Q: What are the two sequences?

A: The target, a bacterial BrnT family toxin: MDDIILAECIGFEWDDGNRIKNRIKHEVLHWECEQVFFNSPILIQQDVKHSQCETRYYILGQTDAGRKLFIVFTIRNQLVRVISARDMSKKERYAYEKA

The starting nanobody: EVQLQASGGGLVQAGGSLRLSCAASGSDINIPGMAWYRQSPGKERELVAKSFGEMKYYADSVKGRFTISNDAAKNTVDLQMNSLKPEDTAVYYCNAQKLIERNGILYSREVWGQGTQVTVSS

Here is the predicted structure of the unmutated complex.
Amino acid sequence: MDDIILAECIGFEWDDGNRIKNRIKHEVLHWECEQVFFNSPILIQQDVKHSQCETRYYILGQTDAGRKLFIVFTIRNQLVRVISARDMSKKERYAYEKA
Amino acid sequence: EVQLQASGGGLVQAGGSLRLSCAASGSDINIPGMAWYRQSPGKERELVAKSFGEMKYYADSVKGRFTISNDAAKNTVDLQMNSLKPEDTAVYYCNAQKLIERNGILYSREVWGQGTQVTVSS
């Protein structure tokens, strides 16, 4: 049984690429992404479609201000690396609120 | 079922220190996230510090004074509180995010411990 290794993560990996991309494209700030991981509730699932070379996950959660985000991430060397972050779609919001 | 027991509160003079401990018990201890909250009389419960895995977050009012730490061998999370101020007087509660797997999806559920009183005299 492969446990999700979030319990062993020591931080987040940001560079200008992933930080700036999400800010420009979706107006999501990097600390909003971090907040999602610390706030309840959360939903996490492996993104099987995009896990060919590196295991990817998505998380549904909310910021401190209650903004509901969909975040795709991977884990490298115990660091969470956000690949993309955006507001939840209508379907995602429905699934999140019913969970 | 996870149960949380908070301890370590007490009376201390301003500038002093206390260490709170929260022990998790239960056969299914899958708790990547633990937190400390506090509540003063007449106020809403507020977040003090969170840990998720080894990642840590602190409220601005306690940064540099409080340190949250995990002890995996003891299944505990501690809050070291230094340079205490009268404003830190409150009942402190520990909280845990338990991950539950259902149909390949992990969901979080919160568990709360009983509070422990911290009183900081001037």

Q: Where do they meet?

A: The binder's CDR2 lies against the target's C9–F12 loop and helix residue F38, while CDR3 follows the target's I42–Q45 strand. Numbering is sequential along each chain, not an antibody scheme. All structures and binding changes here are computed, not measured in the lab.

Q: What does F52I/L99E do to the binder? F52 touches target L6 and F38, and L99 touches target I42.

A: It is predicted to be severely damaging. No reliable pose emerges. Shrinking the aromatic or putting charge against target I42 could each spoil a hydrophobic contact.

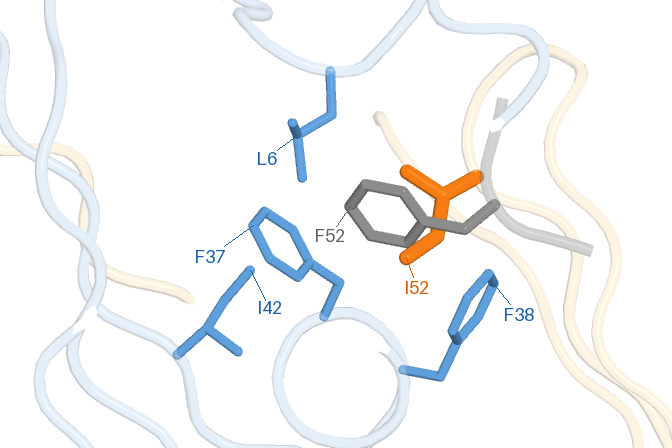
F52I near target L6, F37, F38 and I42, with the old side chain gray, the new orange and the target blue. In every panel, a dashed line is a polar contact in that particular model; the description keeps to bonds found in a majority of the models.

Q: And D28N/M55V? D28 has no steady partner; M55 contacts target C9–F12 and F38, with a backbone hydrogen bond to C9.

A: Predicted binding hardly changes. Valine keeps only target F12 and F38, but binder F52 gains target C9, F12 and V80, perhaps compensating. The start remains the running best.

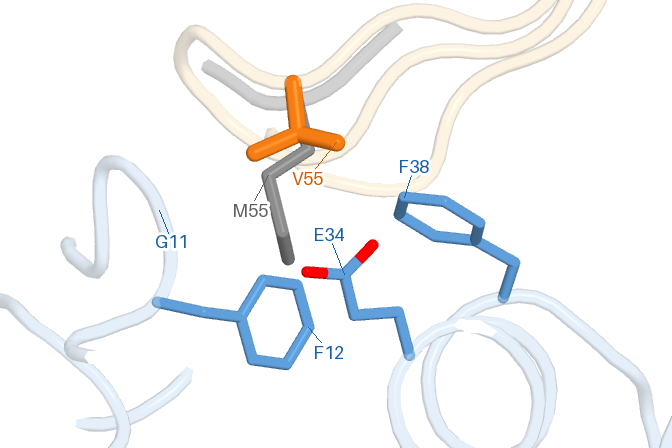
M55V near target G11, F12, E34 and F38, with the old binder overlaid on the new pose.

Q: What about P32N/F52N, where the proline touches target A7 and the phenylalanine target L6 and F38?

A: The modelled interaction gets far weaker, with no dependable placement. Two polar amides probably suit this greasy patch poorly.

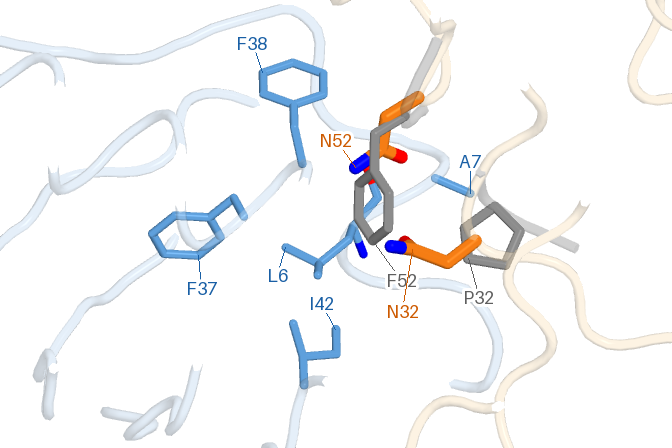
F52N and P32N near target L6, A7, F37, F38 and I42.

Q: M55V returns in M55V/L106W. What happens, given L106's backbone hydrogen bond to target I44?

A: This mutant is predicted to bind better and becomes the running best. W106 keeps that bond and spreads its ring over target D3, I44 and Q45. Since M55V was in a neutral pair earlier, tryptophan is the likelier contributor, though it is not isolated.

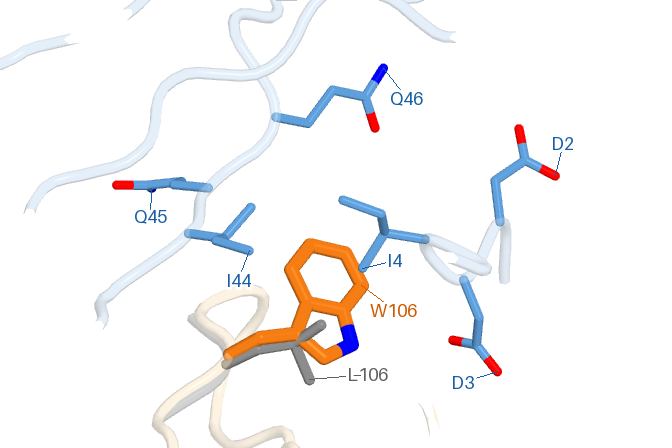
L106W near target D2–I4 and I44–Q46.

Q: How does P32I/S108F fare? P32 now meets target L6, A7 and C9; S108 hydrogen-bonds to target S40 and the I42 backbone.

A: It is predicted to impair binding greatly, and the pose becomes uncertain. Phenylalanine lacks serine's hydroxyl and may crowd the strand, but isoleucine could also be responsible.

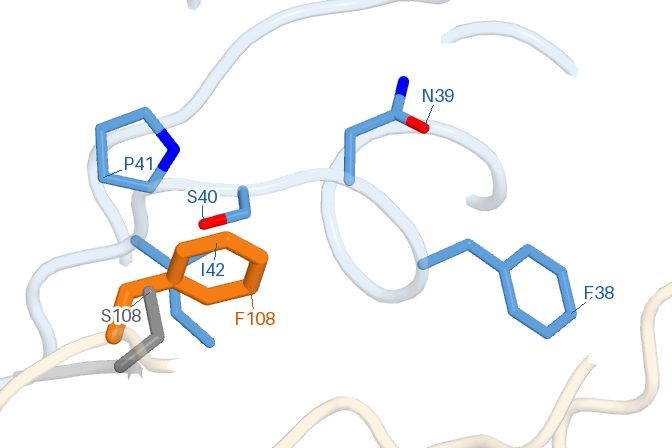
S108F overlaid on the earlier pose, near target F38–I42.

Q: And K50T/W106Y? K50 touches target F38 and forms a salt bridge with target D64; W106 covers target D3, I44 and Q45.

A: The prediction is much worse binding, without a trustworthy pose. Threonine lacks lysine's reach and charge, and tyrosine offers less surface; either might matter.

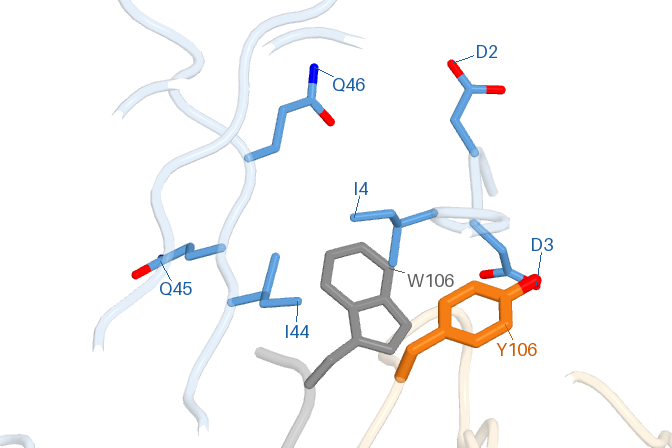
W106Y overlaid on the earlier pose, near target D2–I4 and I44–Q46.

Q: What comes of I29A/P32G? I29 grazes target A7, and P32 rests against target L6, A7 and C9.

A: The modelled interaction gets weaker. Neither replacement holds a steady contact, suggesting that trimming CDR1 removes useful surface or loosens the loop.

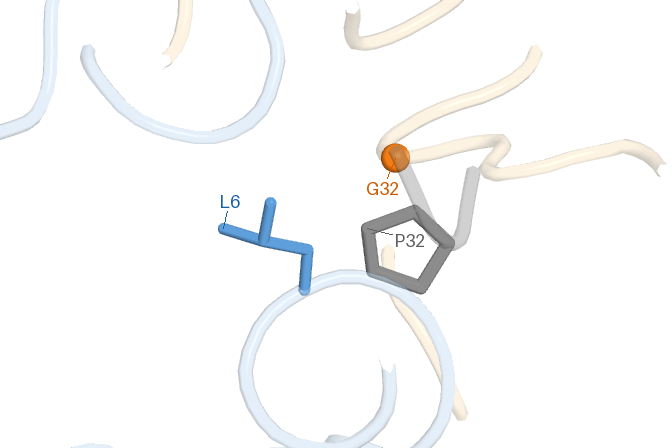
P32G near target L6, with the old binder overlaid on the new pose.

Q: P32Y/Y57R replaces the same proline, plus a binder tyrosine that now has no steady partner. What follows?

A: The pair is predicted to be advantageous and is carried forward. Y32 spans target L6 and I42, while R57 lies against target F38 and forms a salt bridge with target D64. Both the ring's reach and the charge pairing may help.

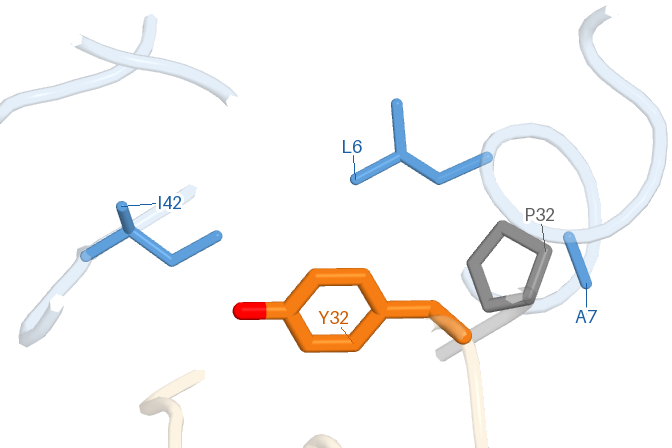
P32Y near target L6, A7 and I42, with the old binder overlaid on the new pose.

Q: What about E54R/Y107E? E54 bonds to target C9 backbone to backbone and touches target I10; Y107 contacts target L43 and A99.

A: It is predicted to be tolerated, leaving the running best unchanged. R54 keeps those contacts and adds a salt bridge to target E8; E107 retains only target L43. The changes may cancel, or both be minor.

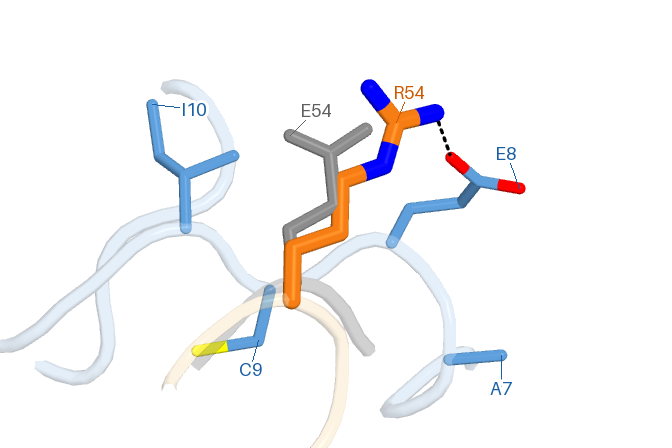
E54R near target A7–I10.

Q: Neither residue in K98Y/E101L steadily touches the target. How does it do?

A: It is predicted to improve binding and becomes the running best. Neither new residue makes steady contact, although W106 now reaches the target's Y57. The contacts don't really explain this; altered CDR3 shape is one possibility.

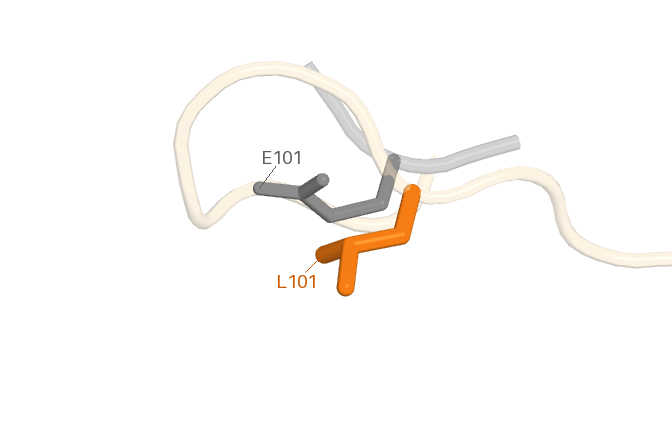
E101L, with no target residue close enough to draw.

Q: And I29L/Y107E, with I29 now lacking a steady partner and Y107 against target L43 and A99?

A: Modelled binding stays about level, so neither substitution is kept. L29 finds no partner, and E107 again holds only target L43. The tyrosine's contact with target A99 seems dispensable.

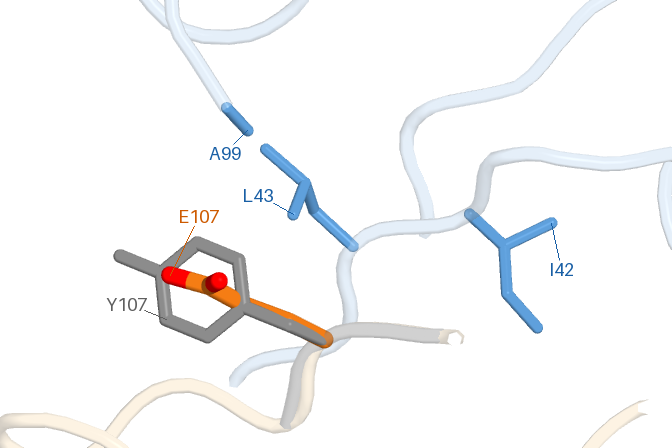
Y107E near target I42, L43 and A99.

Q: What does F52W/E110V do? F52 sits among target L6, C9, F12, F37, F38 and V80; E110 touches target S40.

A: The mutant is predicted to bind worse. W52 keeps those neighbors and adds target G11, but binder V55 loses target I10 and G11, and V110 only brushes target S40. The larger ring may displace CDR2, though valine could share the blame.

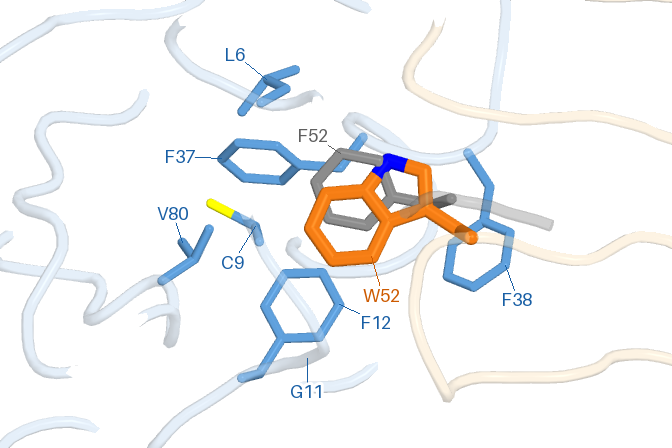
F52W among target L6, C9, G11, F12, F37, F38 and V80.

Q: And R57L/S108N? R57 contacts target F38, and S108 hydrogen-bonds to the target's I42 backbone.

A: It is predicted to be damaging. L57 keeps its contact and N108 adds target S40 and P41, yet binder Q97 loses its bond to target F38, and L99 leaves target I42. Asparagine may nudge CDR3 aside, or arginine's charge may be missed.

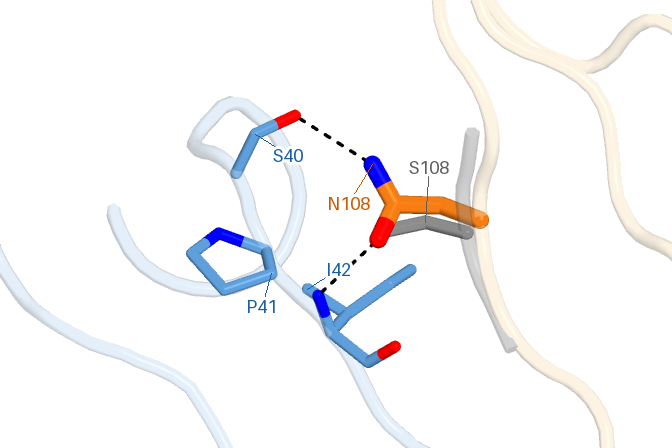
S108N near target S40–I42.

Q: In S51W/G53I, the serine grazes target F38 and the glycine skims target L6, A7 and C9. What is the result?

A: Predicted binding falls sharply. W51 has no steady partner. I53 reaches target C9, G11 and F12, while F52 loses target L6, C9 and V80, so added bulk apparently unseats the phenylalanine.

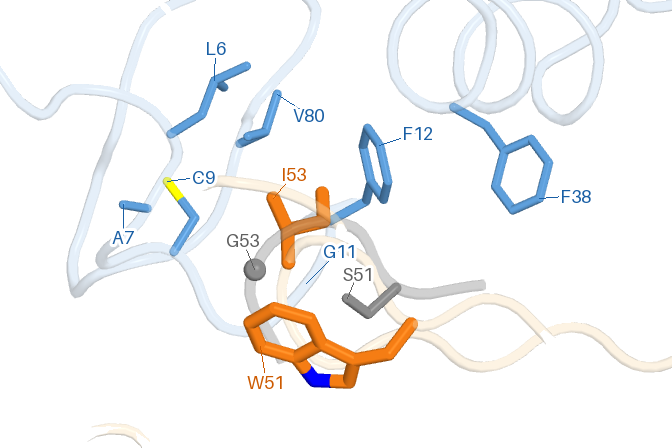
G53I and S51W near target L6, A7, C9, G11, F12, F38 and V80.

Q: How about G53D/I105T, changing that glycine and an isoleucine against target Q45?

A: The modelled interaction gets much weaker. T105 hydrogen-bonds to target Q45, and D53 meets target C9 and I10, but F52 and E54 lose their hold on target C9. A side chain at 53 again seems to crowd this loop, though it is never changed alone.

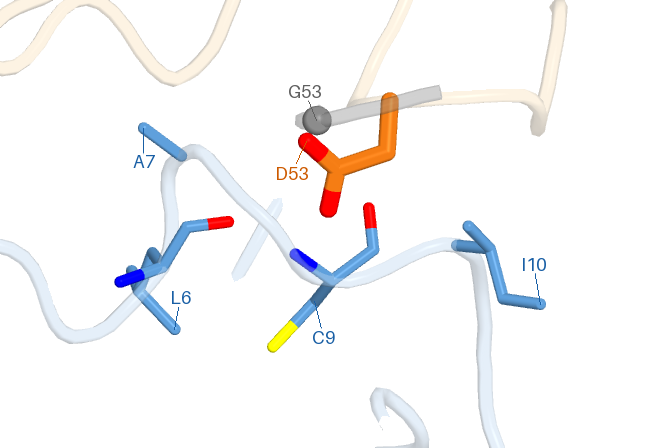
G53D near target L6, A7, C9 and I10.

Q: And Y107G/S108L, replacing the ring against target L43 and A99 and the serine bonded to target I42?

A: It is predicted to impair binding. G107 scarcely reaches the target, and L108 touches target I42 without the hydrogen bonds. Binder Q97 and L99 again lose contacts, suggesting disturbed strand pairing.

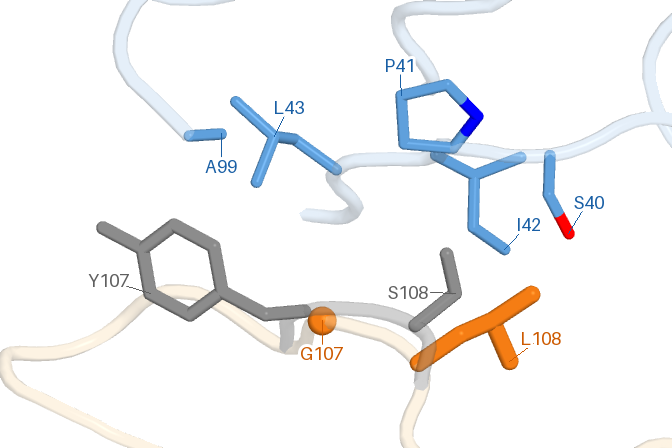
S108L and Y107G near target S40–L43 and A99.

Q: Which design is best overall?

A: The one carrying P32Y/M55V/Y57R/K98Y/E101L/L106W, predicted to bind far better than the start, with a confidently modelled interface: EVQLQASGGGLVQAGGSLRLSCAASGSDINIYGMAWYRQSPGKERELVAKSFGEVKRYADSVKGRFTISNDAAKNTVDLQMNSLKPEDTAVYYCNAQYLILRNGIWYSREVWGQGTQVTVSS

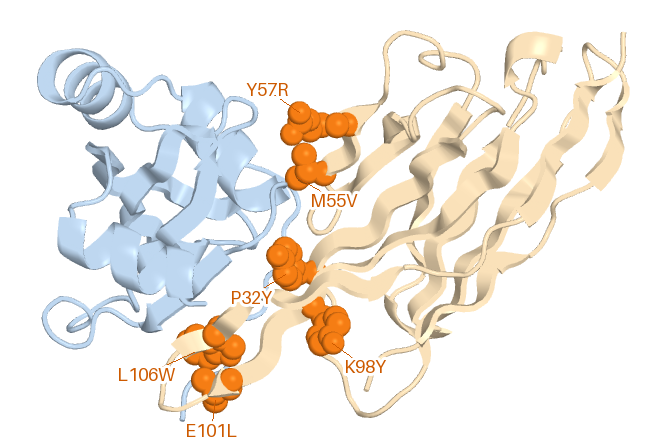
The final complex, with the target pale blue, the binder pale orange and the changed side chains as orange spheres.

Q: What does this target want from a binder?

A: The predictions favor two anchors. In CDR2, phenylalanine at 52 fills the hydrophobic patch around target F12 and F38, beside glycine at 53 and long, positive side chains at 50 and 57. In CDR3, backbone bonds pair with target I42 and I44, with a broad tryptophan at 106 and a small, hydrogen-bonding serine at 108. Tyrosine at 32 and leucine at 99 cover target I42, while 54 and 107 accept charged replacements.

They disfavor resizing 52, adding a side chain at 53, stripping 32 to glycine or enlarging 108, even when contacts are added. Every substitution came in a pair, so these individual preferences remain inferences.